# Side-chain replacements in a nanobody against an S4 domain protein

The target is the RNA-binding S4 domain-containing protein from candidate division TA06 bacterium.

Target sequence: MRLDLFLKTSRLIRKRTFAKKVCDAGLVKVDGQNARPAKEIREGQTISIQTPTRLLEVKVVRIPKGNVSKNDAVSLYQIIKDEYQE

Starting nanobody, numbered sequentially along the chain rather than by an antibody scheme: QVQLQESGGGLVQAGGSLRLSCAASGSSISDYYMGWYRQAPGKQRELVAHSFTSDIIQYADSVKGRFTISRDNAKNTVYLQMNSLKPEDTAVYYCNAVSKGGIFFGASYWGQGTQVTVSS

Structure prediction before any mutation:
């Protein structure tokens, strides 16, 4: 599954077009490396999203085969770290 | 727009328990991802517990098995039951609400915080 689609499907980022912009801005890393929106995501990888005010780091638990409900979306990942800087 | 007010903090000896409350007004907590964060002096504000729903909950590793987040939708209130408290749990505890639609960039609302102090 593409990174931008995973971010939207997991509801980490609401809209796929915004997920693409966030990736293109260099705010998203997969396993510590900047990742393009098209990067294929696999179970066990670590995704981080960082702005000046927040760091969110998650482990990919499951890659869904299609759309998921709001409740099931949170089961796709485990939060490793969630920190606010103000 | 939701407004949050924490209560239940205080001074407690190591091994003791406290229950924090977060009363919400202006909107229903059922419309939000709810969470507890804590901040010790000189540190970043860090996640303690996330209640995505009443049944879907994630904890920071440092508090697993000791802390329990829960919701009471009828009272529009979120709780944090803290057991087996350690000096390392000393911090200001903040309630957080994030609007549904995206956990990272959703609108985020904070309470004023409640101090928890654990003495050895």
């Amino acid at each position: 599954m593409r990174l931008d689609l995973f971010l939207k499907t997991s509801r980490l980022i609401r809209k796929r077009t915004f997920a693409k912009k966030v990736c293109d801005a260099g705010l998203v890393k997969v396993d510590g490396q900047n990742a393009r929106p098209a990067k294929e995501i696999r179970e066990g990888q670590t995704i981080s999203i960082q702005t000046p005010t927040r760091l969110l780091e998650v482990k990919v638990v499951r890659i869904p085969k299609g759309n998921v409900s709001k409740n099931d979306a949170v089961s796709l990942y485990q939060i490793i770290k969630d920190e606010y800087q103000e | 727009q939701v407004q949050l007010q924490e209560s239940g903090g205080g001074l407690v000896q190591a091994g003791g328990s406290l229950r924090l409350s977060c009363a919400a007004s202006g909107s229903s907590i059922s419309d939000y991802y709810m969470g507890w964060y804590r901040q010790a002096p000189g540190k970043q504000r860090e996640l303690v517990a996330h209640s995505f729903t009443s049944d879907i909950i994630q904890y920071a590793d440092s508090v697993k098995g000791r802390f329990t987040i829960s919701r009471d939708n009828a009272k529009n209130t979120v709780y944090l039951q803290m057991n087996s408290l350690k000096p390392e749990d000393t911090a200001v505890y903040y309630c957080n609400a994030v609007s549904k639609g995206g956990i990272f960039f959703g609108a985020s609302y904070w309470g004023q915080g409640t101090q928890v102090t654990v003495s050895s």

All structures and binding effects described here are computed predictions, not experimental measurements.

Step 1. V98K, in CDR3, is predicted to make the nanobody a much tighter binder than the starting design. Valine has no lasting contact with the target, whereas the longer lysine forms a hydrogen bond with target Y84. This polar contact appears to outweigh any repulsion from the nearby, positively charged target R54. K98 is carried forward.

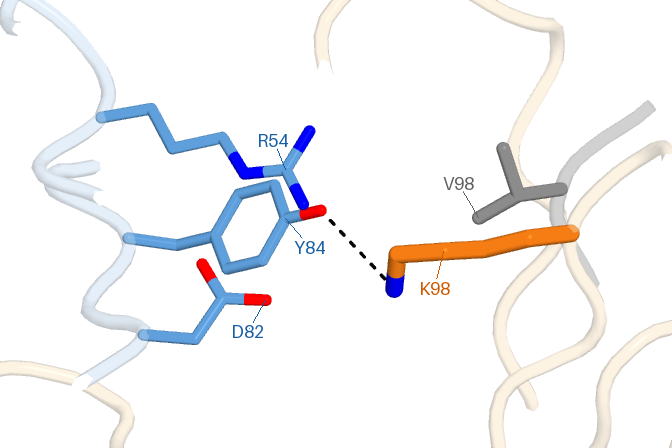
Binder V98K beside target R54, D82 and Y84, with the old side chain in gray, the new one in orange and target residues in blue. Here and below, any dashes link polar atoms that lie close in one sampled model; the discussion ignores those that don't recur across predictions.

Step 2. The prediction is that H50R, in CDR2, leaves binding about the same as in the best design so far. Histidine only grazes target I79, and arginine finds no stable partner, so little seems to be lost or gained. The binder keeps H50.

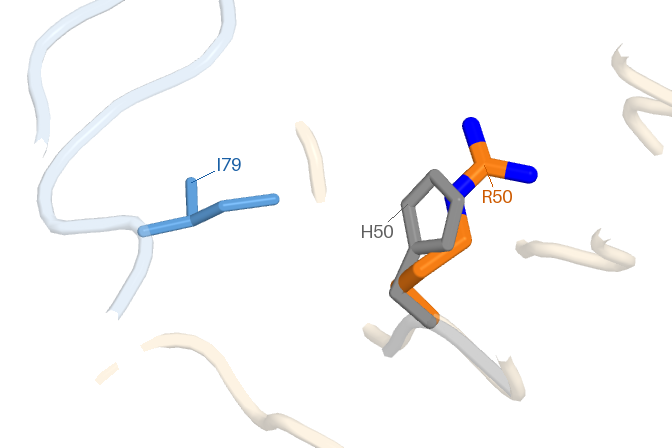
Binder H50R beside target I79.

Step 3. When introduced into CDR3, K98L/S108V impairs predicted binding. Leucine cannot form the lysine's hydrogen bond to target Y84 and makes no consistent contact in its place. Binder residue 108 only brushes the same tyrosine as either serine or valine. The lost bond is the likelier cause, although the replacements are not tested separately. Neither is kept.

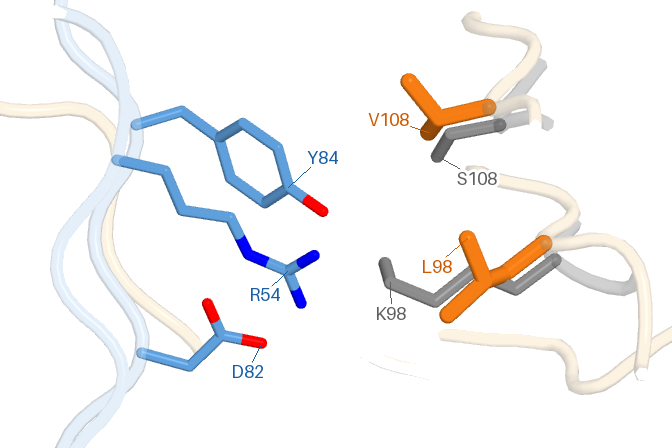
Binder K98L/S108V with target R54, D82 and Y84.

Step 4. K98R seems to diminish the computed affinity. Like lysine, arginine hydrogen-bonds to target Y84 and lies close to target R54, so the contacts do not explain the decline. A positive charge and a bond to the tyrosine are apparently not enough to match lysine in this design, and K98 stays.

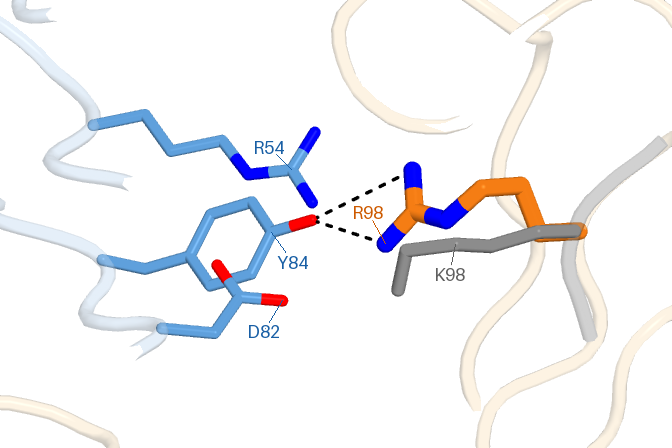
Binder K98R with target R54, D82 and Y84.

Step 5. Y33H/G102D is expected to give a tighter binder than the best design so far. In CDR1, histidine retains only a marginal contact with target V74, against which the tyrosine rests. In CDR3, glycine merely skims target R11, L12 and R14, while aspartate lies against target I13 and R14 and hydrogen-bonds to the R14 backbone. An acidic side chain plausibly suits this arginine-rich loop.

Elsewhere, binder F52 gains contact with target I79, binder K100 forms a hydrogen bond to target N71, and binder I56 loses contact with that asparagine. This step alone cannot divide the credit between the replacements, and both are carried forward.

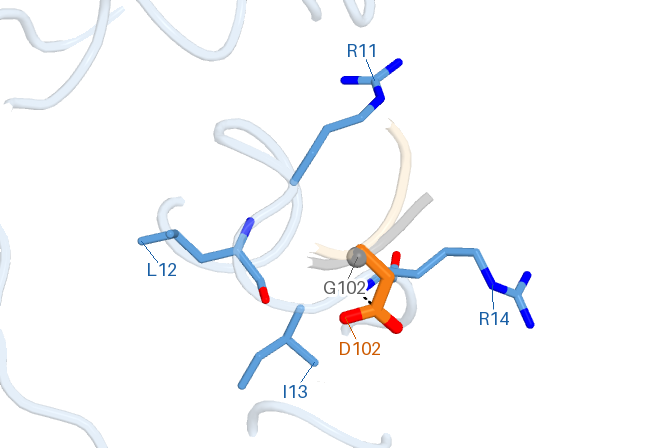
Binder G102D with target R11, L12, I13 and R14.

Step 6. The expectation is that I103T, in CDR3, leaves binding essentially unchanged. Threonine preserves the isoleucine's contact with target L12 and its main-chain hydrogen bonds to target R11 and R54. It adds bonds to the target backbone at R11 and L12, while binder K100 loses its bond to target N71. Much of the attachment at position 103 runs through the backbone, which may explain why a small polar side chain is tolerated. The replacement is not adopted.

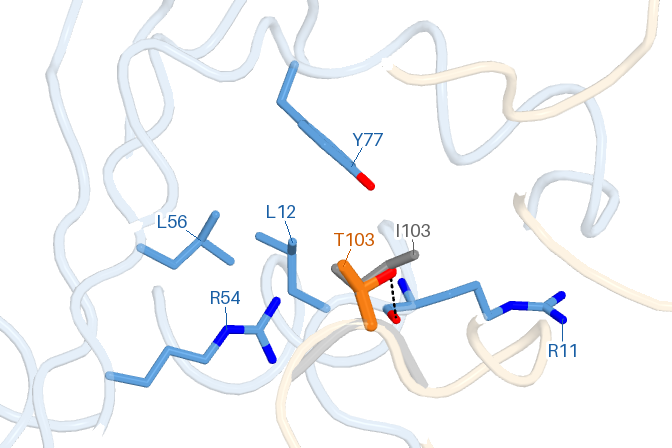
Binder I103T with target R11, L12, R54, L56 and Y77.

Step 7. Placed in CDR3, F104R severely impairs modelled binding. The phenylalanine ring sits against target I49, T51, R54 and L56, on the β-strands, and its backbone pairs with that of target L12. Arginine gives up this packing and pairing, and lies instead against the like-charged target R14. Binder D102 loses its contact with target I13 and its bond to the R14 backbone. Binder F105 picks up target I49 and T51, but that does not appear to compensate. The likely reason is that a charged group suits this largely nonpolar patch poorly and unsettles the neighboring loop residues. F104 is retained.

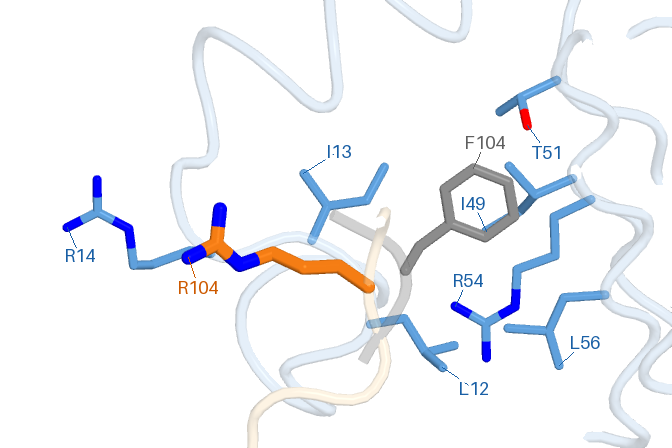
Binder F104R with target L12, I13, R14, I49, T51, R54 and L56.

Step 8. K98I/D102G appears to reduce predicted affinity sharply. Isoleucine makes only glancing contact with target R54 and Y84 and has no side-chain donor for the tyrosine. Glycine gives up the aspartate's hold on target I13 and R14. The contacts of binder F52 with target I79 and of binder K100 with target N71 also disappear. Removing polar side chains at separate sites probably compounds the loss, and both replacements are discarded.

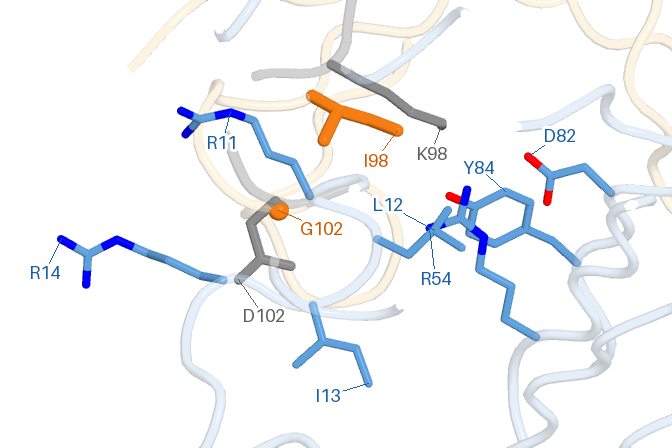
Binder K98I/D102G with target R11, L12, I13, R14, R54, D82 and Y84.

Step 9. D102G alone is predicted to make a looser binder than the best design so far. Glycine again sits at the edge of the target loop, without the packing against target I13 and R14 or the bond to the R14 backbone. Because binder H33 and K98 remain, this comparison isolates a contribution from the aspartate. The milder loss than in step 8 also suggests that K98I carries a cost of its own. D102 stays.

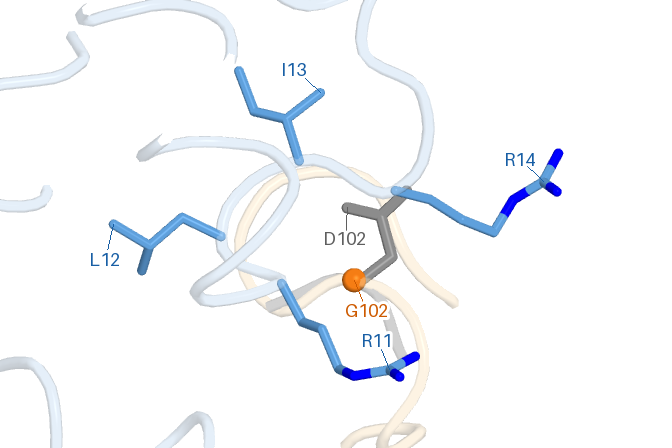
Binder D102G with target R11, L12, I13 and R14.

Step 10. The calculations suggest that F52Y/I103L leaves binding about where it is. In CDR2, phenylalanine contacts target V74, Y77 and I79. Tyrosine keeps V74 but trades the others for contact with target N71 and a hydrogen bond to the backbone of target K70. In CDR3, leucine preserves the isoleucine's interactions and also reaches target Y77, while binder D102 loses its bond to the target R14 backbone. These gains and losses may offset one another, and the pair is not carried forward.

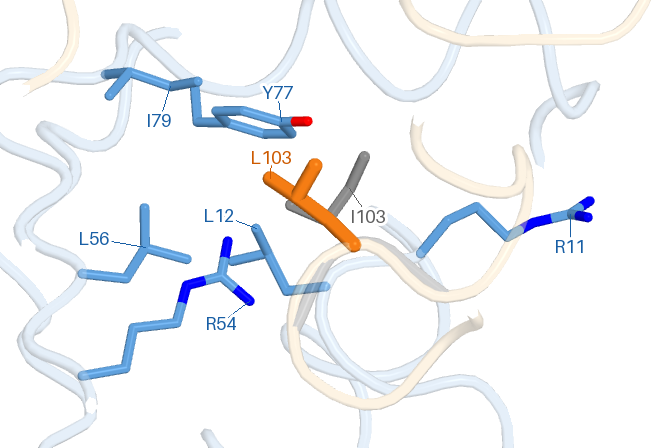
Binder I103L with target R11, L12, R54, L56, Y77 and I79.

Step 11. When introduced into this binder, D102S greatly impairs predicted binding. Serine still touches target R14, but it hydrogen-bonds to the target backbone at L12 instead of R14 and no longer rests against I13. The bond from binder K100 to target N71 is also lost. A small polar group thus seems a poor substitute for a negative charge beside this basic loop, though the contacts do not explain why serine costs more than glycine. The aspartate is kept.

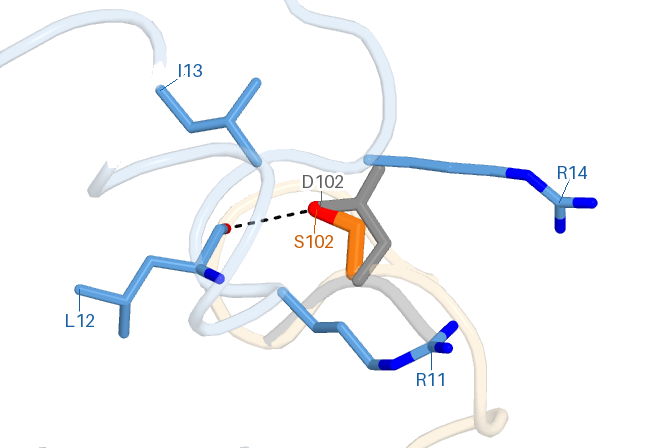
Binder D102S with target R11, L12, I13 and R14.

Step 12. I56V, in CDR2, seems to leave the computed affinity intact. Both branched, nonpolar side chains rest against target V74, in a helical segment, so the extra carbon of isoleucine probably adds little. With no gain, the binder keeps I56.

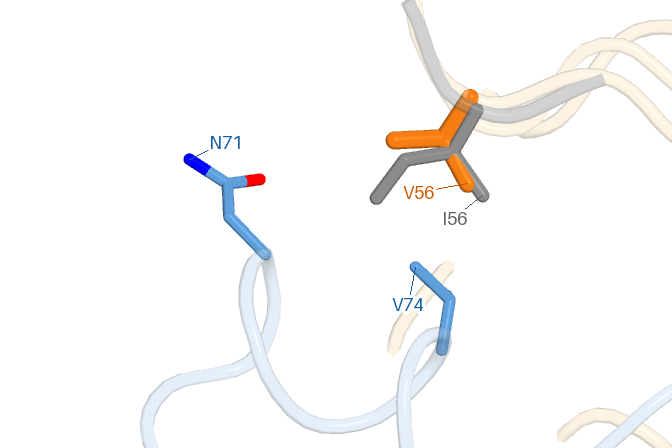
Binder I56V with target N71 and V74.

Step 13. F105L/S108D, in CDR3, is expected to make a much looser binder than the best design so far. Phenylalanine spans target I13 and the helix residues F18 and V22, whereas leucine reaches only F18. Binder F104 also shifts, gaining target I13 but losing its packing against target R54 and L56. On the polar side, the new aspartate hydrogen-bonds to target Y84, and binder K98 gains a salt bridge to target D82. The lost nonpolar packing most plausibly outweighs these additions, although neither replacement is isolated. Both are dropped.

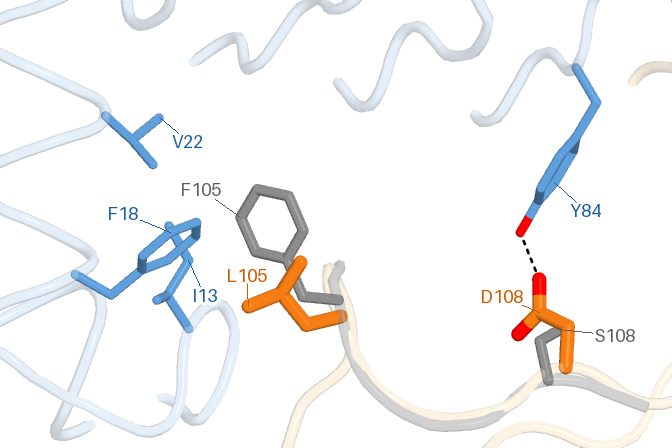
Binder F105L/S108D with target I13, F18, V22 and Y84.

Step 14. The prediction for K98R, now in a binder carrying H33 and D102, is that binding is essentially unchanged. Arginine keeps the hydrogen bond to target Y84, remains near target R54, and this time forms a salt bridge with target D82. Binder I103 gains contact with target R11, while binder F52 loses target Y77. The salt bridge may be why arginine is tolerated here and not in step 4, but it brings no clear advantage, and K98 remains.

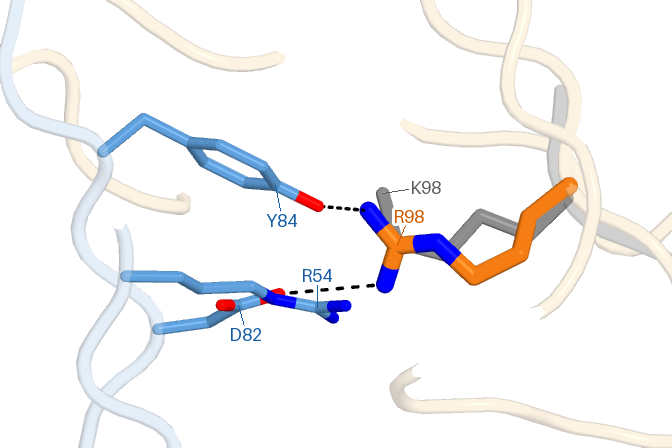
Binder K98R beside target R54, D82 and Y84.

Step 15. Built into CDR3, I103P/F104L strongly impairs modelled binding. Proline has no amide hydrogen and restricts the main chain, and position 103 loses both its backbone pairing with target R11 and its contact with target L12. Leucine at 104 keeps target I49, R54 and L56 and adds I13, but loses T51 and the backbone pairing with L12. Binder D102 also loses part of its hold on the target loop. Disrupted backbone pairing is a reasonable explanation, but the effect of proline cannot be separated from that of removing the ring. Neither replacement is kept.

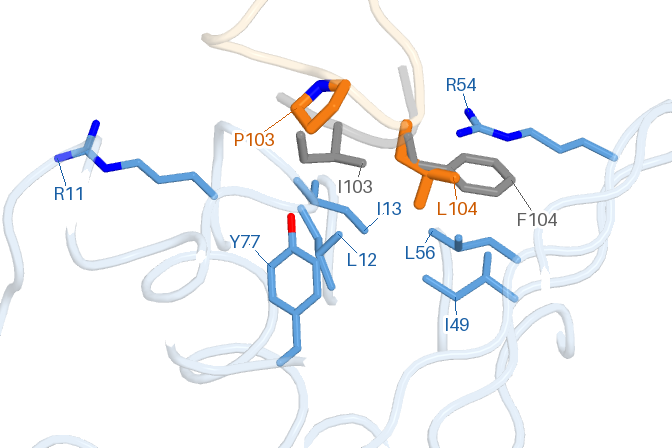
Binder I103P/F104L with target R11, L12, I13, I49, R54, L56 and Y77.

Step 16. F52Y alone appears to leave predicted affinity much as it is. Tyrosine stays against target V74 but loses target Y77 and I79, and the bond to target K70 seen in step 10 does not form. Binder H33 settles against target V74, which may make up part of the difference. F52 is retained.

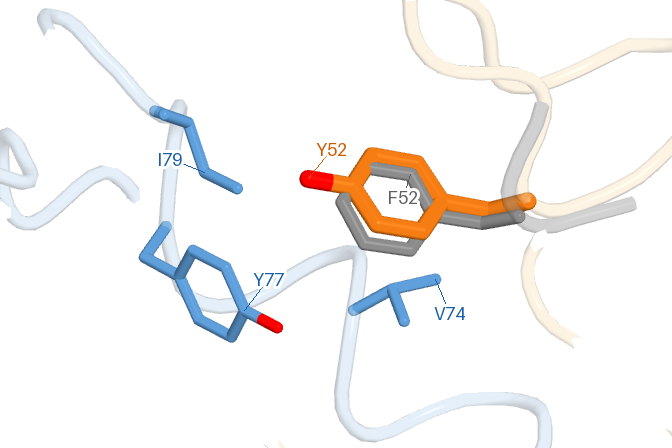
Binder F52Y with target V74, Y77 and I79.

Step 17. Q58L/D102E is predicted to give a far looser binder than the best design so far. In CDR2, glutamine lies against target Q78 and hydrogen-bonds to the backbone of target Y77 and I79, along a β-strand. Leucine cannot make these bonds and only contacts I79. Nearby, binder L47 and F52 lose their packing against target D82 and Y77, respectively. Glutamate at 102 reproduces the aspartate's contacts with target I13 and R14. This points to Q58L as the likelier cause, although a cost from the longer acid cannot be excluded. The pair is discarded.

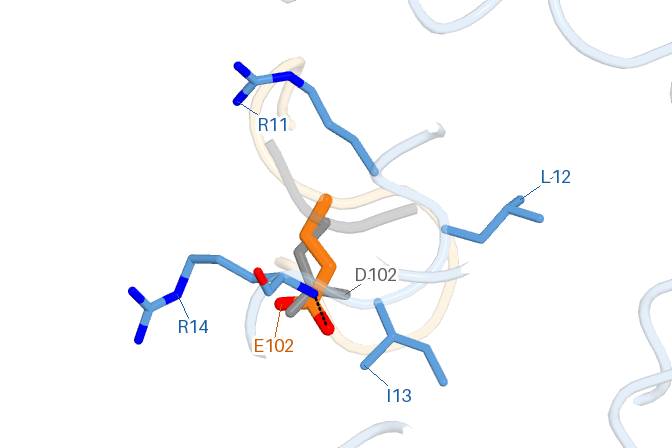
Binder D102E with target R11, L12, I13 and R14.

Step 18. The expectation is that I103Q has little effect on binding. Glutamine maintains the contact with target L12 and the main-chain bonds to target R11 and R54, and adds backbone pairing with L12. As with threonine, the bond from binder K100 to target N71 is lost. The position again seems to accept a polar side chain when its backbone bonds survive. The replacement is not adopted.

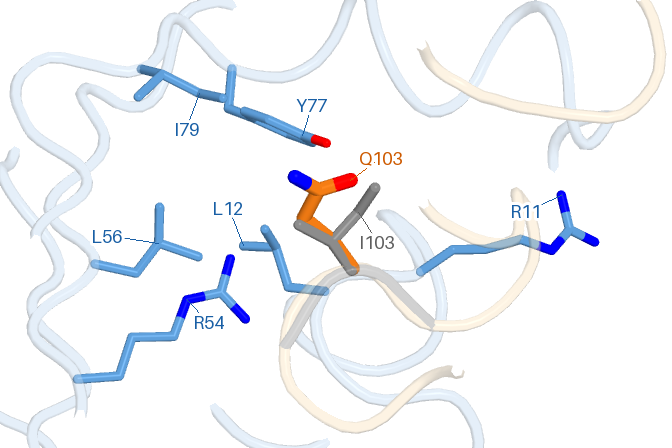
Binder I103Q with target R11, L12, R54, L56 and Y77.

Step 19. When introduced on its own, I103L improves predicted binding. Leucine keeps the isoleucine's interactions, adds backbone pairing with target L12 and reaches the ring of target Y77. Binder H50 and Q58 also close in on target I79. Threonine and glutamine gain the same backbone pairing without benefit, so the added nonpolar contact is the more likely source of improvement. The absence of a gain in step 10 suggests that F52Y, though neutral alone, masks this effect. L103 is kept.

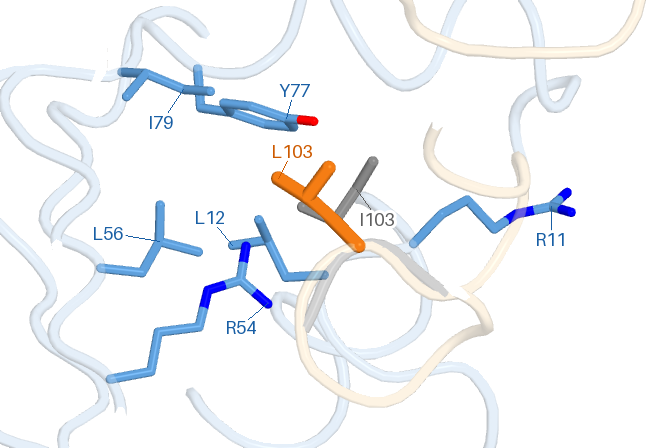
Binder I103L beside target R11, L12, R54, L56, Y77 and I79.

The best design overall is that of step 19, which carries Y33H/V98K/G102D/I103L. It is predicted to bind much more tightly than the starting nanobody, and its interface is modelled with confidence.

Final sequence: QVQLQESGGGLVQAGGSLRLSCAASGSSISDYHMGWYRQAPGKQRELVAHSFTSDIIQYADSVKGRFTISRDNAKNTVYLQMNSLKPEDTAVYYCNAKSKGDLFFGASYWGQGTQVTVSS

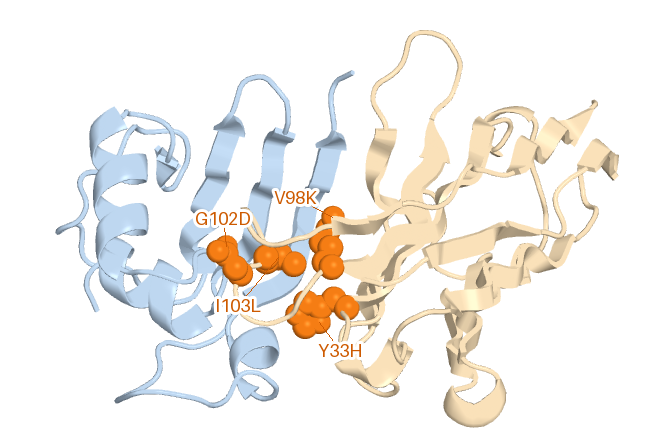
The final complex, with the target in pale blue, the binder in pale orange and the side chains of Y33H/V98K/G102D/I103L as orange spheres.

Against this target, the predictions favor a CDR3 whose backbone at positions 102 to 104 pairs with the target loop at R11 and L12. Binder position 102 does best with aspartate, probably for its charge and its fit against target I13 and R14, since its hydrogen bond to the R14 backbone is absent from the final design. Binder position 103 tolerates polar residues but favors leucine, which reaches target Y77. Phenylalanine is favored at binder positions 104 and 105, where the first ring covers the target strands around I49 and L56 and the second meets the target helix at F18 and V22.

Further along the interface, the predictions favor lysine at binder position 98, hydrogen-bonded to target Y84, and glutamine at 58, bonded to the target backbone at I79. Binder framework residues Y37, R45, L47 and W110 engage the target strand around D82 and Y84, but their preferences are untested. Binder positions 50, 52 and 56 each tolerate the single replacement tried, without gain.

The predictions argue against arginine at binder position 104, glycine or serine at 102, and aliphatic residues at 98. Proline at 103 and leucine at 58, 104 or 105 are also suspect, although each is seen only in a paired replacement. Extra hydrogen bonds or salt bridges elsewhere are not predicted to rescue a design that gives up the aromatic packing of CDR3.